Scientist: An aspartate on one of the target's helices stands out, with a lysine and an arginine from the binder both pairing with it. The target is a thiamine phosphate synthase/TenI domain-containing protein from Bacteroidota: MIIVISNPTQIKGEYSIIHQLFEQGLESFHIYKPDFSSDQIAEFKQQISAKYHSRIMLHEEYFKFHSLKELENCKEKYDYAFLSPVFDSISKAGYKSQLNLKEVSNVLKNKKDKIIALGGIDEDKINTIKAIGFSGIALLGAIWKSDNPVKKFKQIKEKWLKSELVH

The starting design is an 87-residue helical minibinder: MTALEREIAELEREFRELARRFREAKRRGDIEALREILERMDSLHERAARALVRAKGDDESFAKLLELIRKIIAVKERIREALKELQ

This is the structural model for those sequences.
């Protein structure tokens, strides 16, 4: 599954981009606007066509694990949860992954819950993420920092759907 | 030594050589060399990712390839940053 998370601050044209992402088969969009009030979140959602509203989620309502210990210790039920950061982001000072990817693979091998990879996800990491055993990916910077977010999404989606290209 | 183990050793050697070339190209501000090295790191990254899938079930090889991929990703980011600063 592929999730797009909103930019934490407002971006000009983001509603048009979100519509186009849904038209290109985006499964779920997560609103992440930490500085927005509940009224501002409601207003944000209303800018998007009502036919997509059942696929718009509040990111704050989902479990976000930052270590394997947190993941393994959670006793609550969830549809899916995030594990982050999977990869480092040099453009964000001090944001480094402390996850051991081999240990992540071992844990995910035995886990039935859907765990979504978040943090530093881009096109060139898709095969690695699938090999580790993640159920899906969440995109943020790869989309919103791109010169062409919709084209970038289509490229990542194509690679995700075809990542079993082992000959 | 298995064919996969030999392949991993070759990928690791290629990474070390490209990383050395990156440090030199960065010191002299060689934009064209930096672009070439980035393209070669992209190719190496893809080859390492394909080997990773074949290494499933071989814990040692899988771990080595994951570490190599982590290093490749880090160097590719440093190359991109260097290109932005010089352009």
């Amino acid at each position: 599954m592929i999730i797009v998370i909103s930019n934490p601050t407002q971006i000009k044209g983001e509603y048009s981009i979100i519509h186009q992402l849904f038209e290109q088969g985006l499964e779920s969009f997560h609103i992440y606007k930490p500085d927005f009030s509940s009224d501002q979140i409601a207003e944000f959602k209303q800018q998007i066509s009502a036919k997509y509203h059942s696929r718009i989620m509040l990111h704050e309502e989902y479990f976000k694990f930052h270590s394997l210990k947190e993941l393994e210790n959670c006793k609550e039920k969830y549809d899916y949860a995030f594990l982050s950061p999977v990869f480092d982001s040099i453009s964000k000072a001090g944001y480094k992954s402390q996850l051991n990817l081999k240990e992540v693979s071992n844990v995910l091998k035995n886990k039935k819950d859907k765990i979504i990879a978040l943090g530093g996800i881009d096109e060139d990491k898709i095969n690695t993420i699938k090999a580790i055993g993640f159920s899906g990916i969440a995109l943020l910077g790869a989309i919103w920092k791109s010169d062409n977010p919709v084209k970038k999404f289509k490229q990542i989606k194509e690679k995700w759907l075809k990542s079993e290209l082992v000959h | 030594m298995t064919a996969l183990e030999r392949e991993i050793a070759e990928l690791e050697r290629e990474f070390r050589e490209l990383a050395r070339r990156f440090r030199e190209a960065k010191r002299r501000g060689d934009i064209e060399a930096l672009r070439e090295i980035l393209e070669r790191m992209d190719s190496l990254h893809e080859r390492a990712a394909r080997a990773l899938v074949r290494a499933k079930g071989d814990d040692e090889s899988f771990a080595k390839l994951l570490e190599l991929i982590r290093k490749i990703i880090a160097v590719k980011e440093r190359i991109r940053e260097a290109l932005k600063e010089l352009q």

Colleague: Every structure and outcome here comes from computation, and none has been confirmed by experiment.

Scientist: Binder Ile69, in helix 3, grazes target Thr128. Is the isoleucine 69 to methionine variant predicted to bind more strongly than the starting design?

Colleague: No, far more weakly. It has no reliable pose, so contacts cannot explain why. The longer side chain may not fit this particular arrangement.

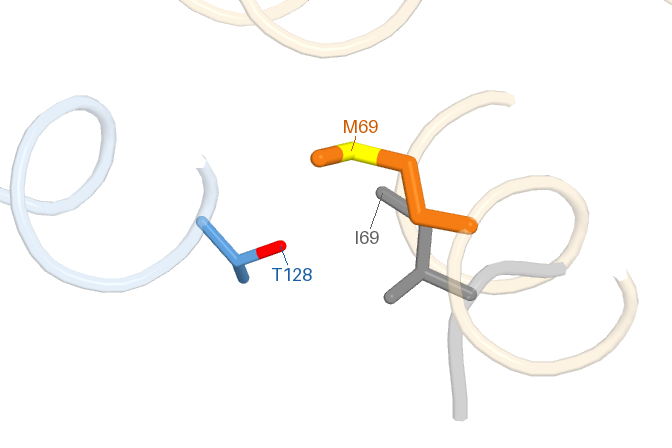
Isoleucine 69 to methionine near Thr128, with the old side chain gray, the new one orange and target residues blue. These views use one predicted model apiece and draw its polar contacts as dashes; the discussion ignores those that don't recur across predictions.

Scientist: Consider lysine 56 to leucine, in the binder loop that brushes target Ala131. Does it raise, lower or preserve predicted binding?

Colleague: It lowers it sharply, leaving no trustworthy pose. Perhaps this loop needs a long side chain with a polar tip.

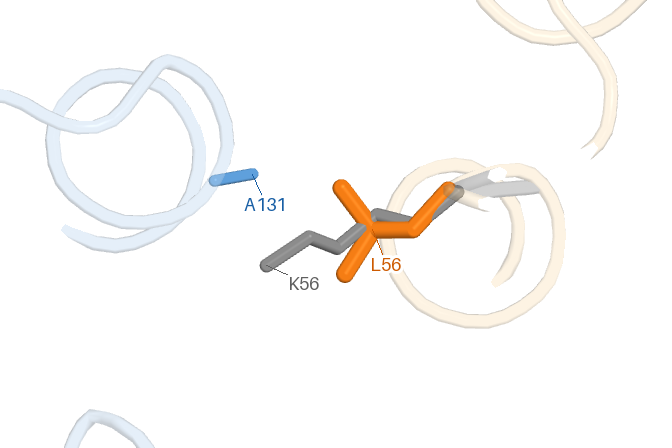
Lysine 56 to leucine, laid onto the earlier pose, near target Ala131.

Scientist: Binder Lys76 forms a salt bridge with target Asp124, and Glu77 rests on target Ile90. What do lysine 76 to arginine and glutamate 77 to proline together do to predicted affinity?

Colleague: They reduce it. Arg76 keeps the bridge but sits near the target's positive Lys125, Pro77 makes no lasting contact, and binder Arg80 loses its own bridge to Asp124. Proline may distort the helix, though either mutation could be responsible.

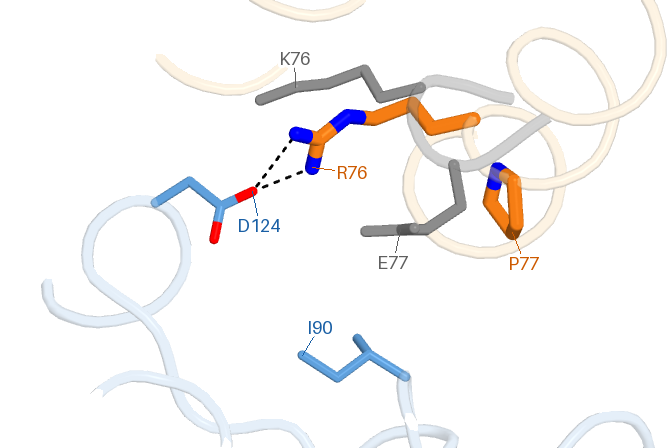
Lysine 76 to arginine and glutamate 77 to proline, with target Ile90 and Asp124.

Scientist: Binder Ala63 lies against target Lys102. True or false: alanine 63 to leucine weakens predicted binding.

Colleague: True, greatly. No convincing pose emerges, possibly because leucine is too bulky there.

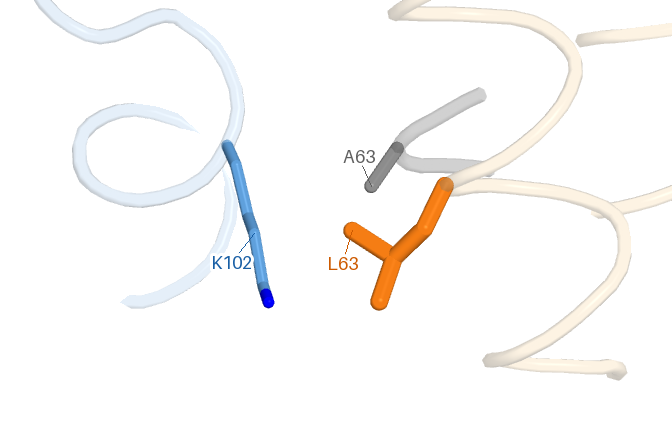
Alanine 63 to leucine beside target Lys102.

Scientist: His45, in binder helix 2, touches target Asp124 and hydrogen-bonds to its backbone, while Arg78 has no regular target contact. Is predicted binding lower or higher after histidine 45 to aspartate and arginine 78 to isoleucine?

Colleague: Higher, making this the best design so far, and both mutations carry forward. The pose shifts, and Asp45 hydrogen-bonds to target Asn127. Binder Asp42 pairs with target Lys159, Ala49 meets Asn127 and Arg50 meets Leu165, while contacts from binder Leu52, Ala63 and Leu66 thin out. Ile78 stays off the interface, so Asp45 looks the likelier cause, but neither mutation is tested alone.

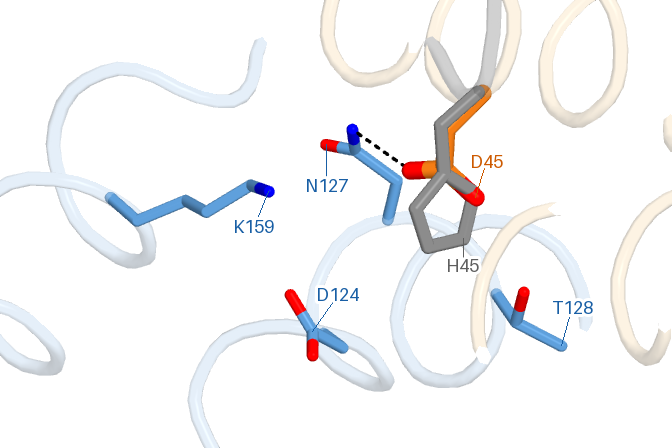
Histidine 45 to aspartate, with the old binder laid onto the new pose, near target Asp124, Asn127, Thr128 and Lys159.

Scientist: Binder Lys56 now hydrogen-bonds to the backbone of target Ala131, and Lys84 skims target Asp147. Is the variant with lysine 56 to arginine and lysine 84 to glutamine a stronger predicted binder than the best design so far?

Colleague: No, it is about equivalent, and neither mutation is kept. Arg56 bonds to the target backbone at both Ala131 and Ile132, and Gln84 has no stable contact. Arginine seems able to do lysine's job.

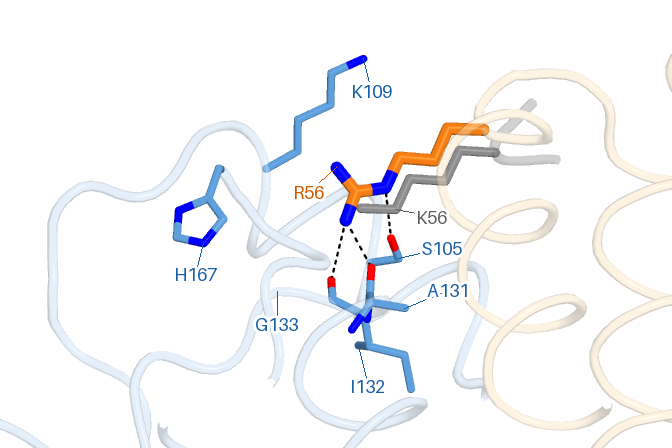
Lysine 56 to arginine near target Ala131, Ile132 and Gly133.

Scientist: Consider lysine 56 to tyrosine, at that same backbone bond. Which way does predicted binding move?

Colleague: Down. Tyr56 leans on target Lys109, and the bond to Ala131 disappears. Together with the leucine result, that suggests a flexible, positively charged hydrogen-bond donor suits this spot.

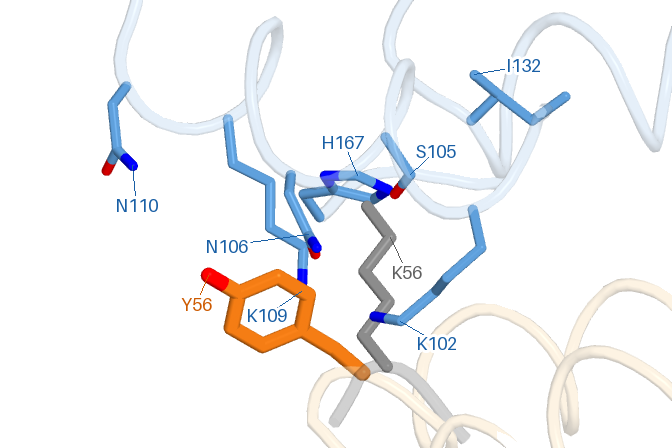
Lysine 56 to tyrosine near target Lys109 and Ile132.

Scientist: Binder Asp59 lies against target Lys102 and forms a salt bridge with it. What does aspartate 59 to glutamine do to predicted affinity?

Colleague: It reduces it. Gln59 still touches Lys102, but the bridge is gone, as is the one from binder Asp42 to target Lys159. A negative charge probably helps beside that lysine.

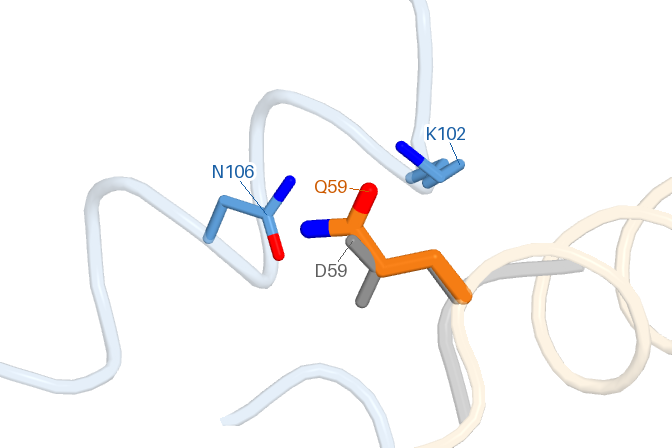
Aspartate 59 to glutamine, with the old binder laid onto the new pose, near target Lys102 and Asn106.

Scientist: Binder Phe62 also presses on target Lys102. True or false: phenylalanine 62 to glutamate makes a weaker predicted binder.

Colleague: True, much weaker, although Glu62 forms salt bridges with target Lys102 and Lys109. The pose shifts, and helix 3 gains some packing, but binder Asp42, Arg50 and Lys56 lose their holds on Lys159, Leu165 and Ala131. The position seems to prefer a nonpolar side chain against the lysine's hydrocarbon stem.

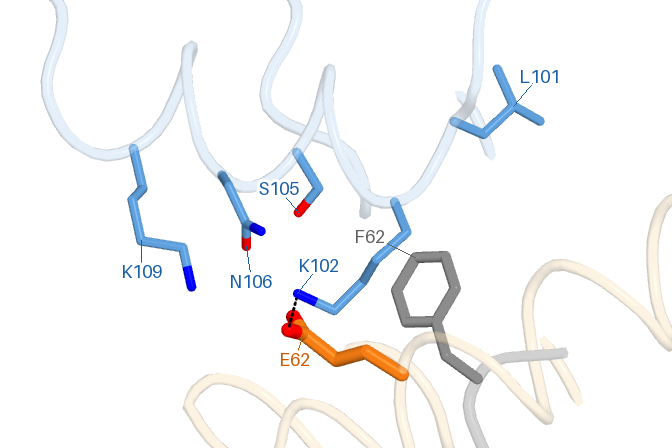
Phenylalanine 62 to glutamate near target Leu101, Lys102 and Lys109.

Scientist: Binder Val53 sits against target Ala131. Is predicted binding lower or higher after valine 53 to methionine?

Colleague: Lower. Met53 touches the same alanine, so the contacts offer no explanation. Compact valine may simply fit better.

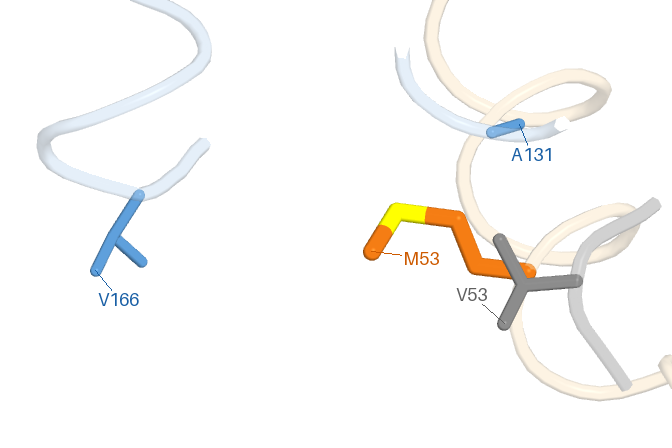
Valine 53 to methionine near target Ala131 and Val166.

Scientist: Binder Arg80 makes a salt bridge with target Asp124. Is the arginine 80 to tyrosine variant predicted to bind more strongly?

Colleague: No, far more weakly, and its placement is uncertain. Tyrosine cannot supply the positive charge, which suggests that bridge is an anchor.

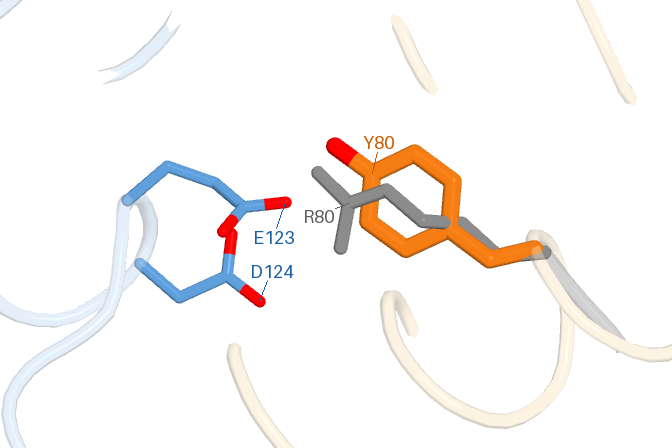
Arginine 80 to tyrosine, laid onto the earlier pose, near target Glu123 and Asp124.

Scientist: Consider leucine 66 to isoleucine, where the binder nestles against target Leu101. Does predicted binding rise, fall or hold?

Colleague: It falls. The Leu101 contact remains, so the cause is unclear. Isoleucine branches closer to the backbone, which may suit the helix or the fit less well.

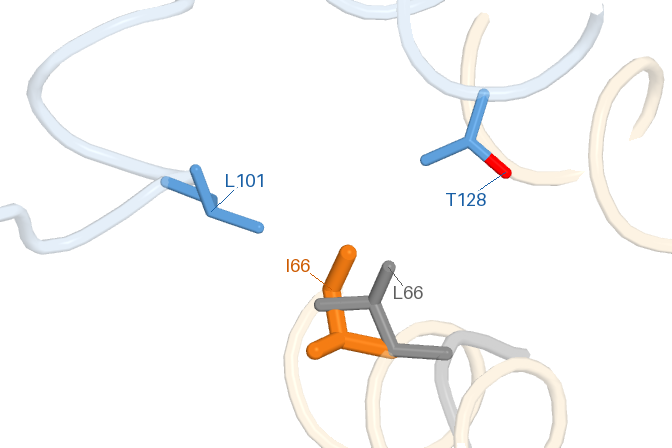
Leucine 66 to isoleucine near target Leu101 and Thr128.

Scientist: Back to binder Phe62, against target Lys102. What does phenylalanine 62 to methionine do to predicted affinity?

Colleague: It raises it, so Met62 joins the best design so far. It keeps the Lys102 contact, while binder Ile69 settles onto target Thr128 and Lys56 reaches target His167. Methionine is nonpolar, unlike glutamate, and more pliable than phenylalanine, which may let the helix sit more snugly.

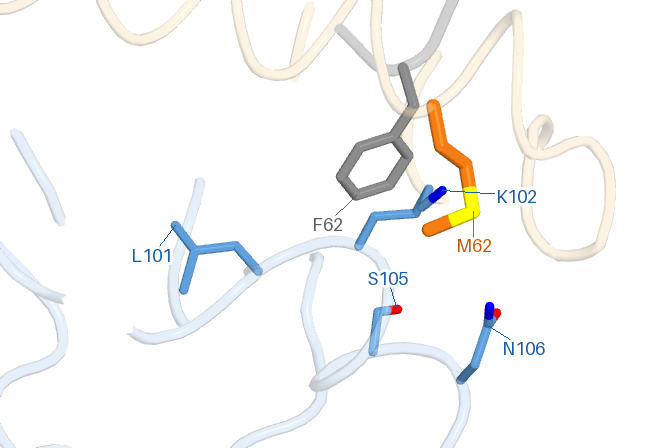
Phenylalanine 62 to methionine near target Leu101, Lys102 and Ser105.

Scientist: With binder Ile69 now resting on target Thr128, true or false: isoleucine 69 to methionine weakens predicted binding.

Colleague: False, it strengthens it, and Met69 is kept. It spans target Asn127 and Thr128. Binder Leu66 regains Ile132 and Ala49 reaches Leu165, though Lys56 leaves His167. This same mutation fares very badly in the starting design, so the intervening changes presumably make room for it.

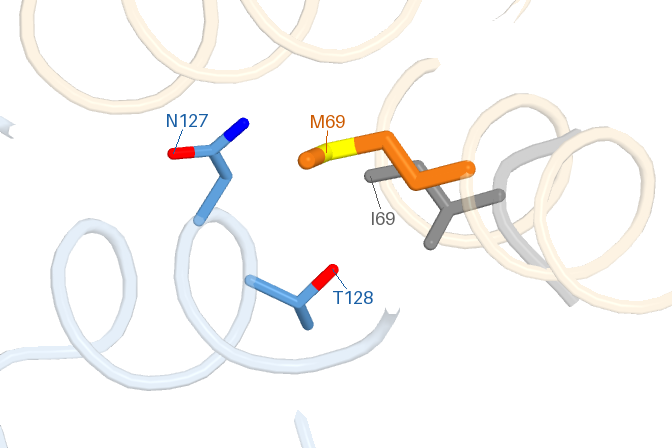
Isoleucine 69 to methionine near target Asn127 and Thr128.

Scientist: Binder Asp59 now touches target Lys102 and hydrogen-bonds to Asn106. Is predicted binding lower or higher after aspartate 59 to tyrosine?

Colleague: Much lower. Tyr59 bonds to Asn106 and lies against it, but leaves Lys102. As with glutamine, a larger, neutral side chain seems a poor substitute for aspartate.

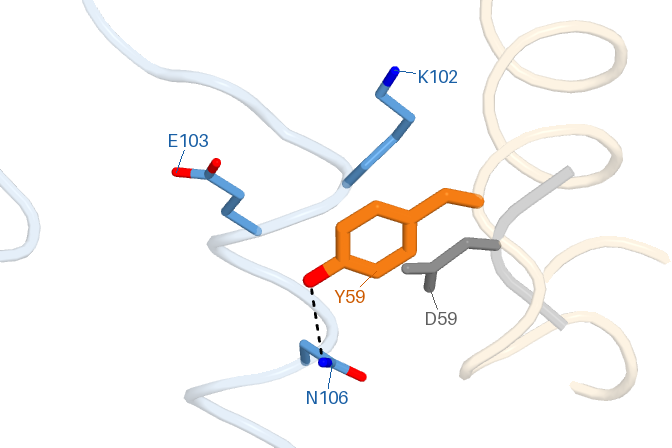
Aspartate 59 to tyrosine near target Lys102, Glu103 and Asn106.

Scientist: Which design is best overall?

Colleague: The one carrying Asp45, Met62, Met69 and Ile78. It is predicted to bind far better than the start, with a confidently modelled interface: MTALEREIAELEREFRELARRFREAKRRGDIEALREILERMDSLDERAARALVRAKGDDESMAKLLELMRKIIAVKEIIREALKELQ

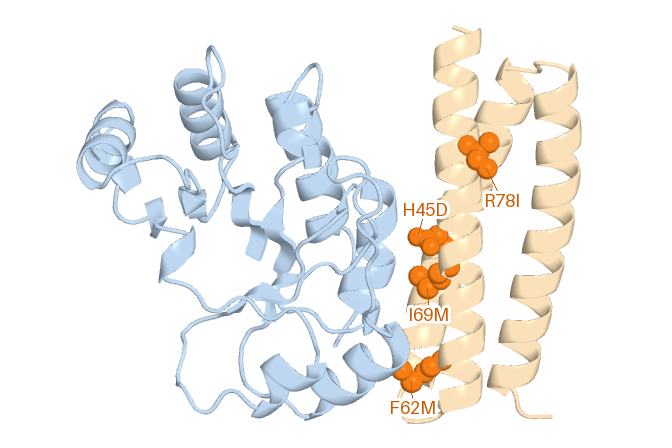
The final complex, with the target pale blue, the binder pale orange and side chains that differ from the start as orange spheres.

Scientist: So what does this target want from a binder?

Colleague: The predictions favor a nonpolar core with polar anchors around it. In the core, that means binder Met62 against target Lys102, Leu66 against Leu101 and Ile132, Val53 against Ala131 and, once the surroundings allow, Met69 across Asn127 and Thr128.

Around it, they favor positive side chains at binder positions 76 and 80 for target Asp124, and lysine or arginine at 56 for the Ala131 backbone. Aspartates at 42, 45 and 59 serve target Lys159, Asn127 and the Lys102 and Asn106 pair, respectively.

They disfavor swapping the charges at 56, 59 or 80 for neutral side chains, adding bulk at 53 or 63, putting isoleucine at 66 and, more tentatively, proline in helix 3. They also disfavor glutamate at 62, even though it gains salt bridges.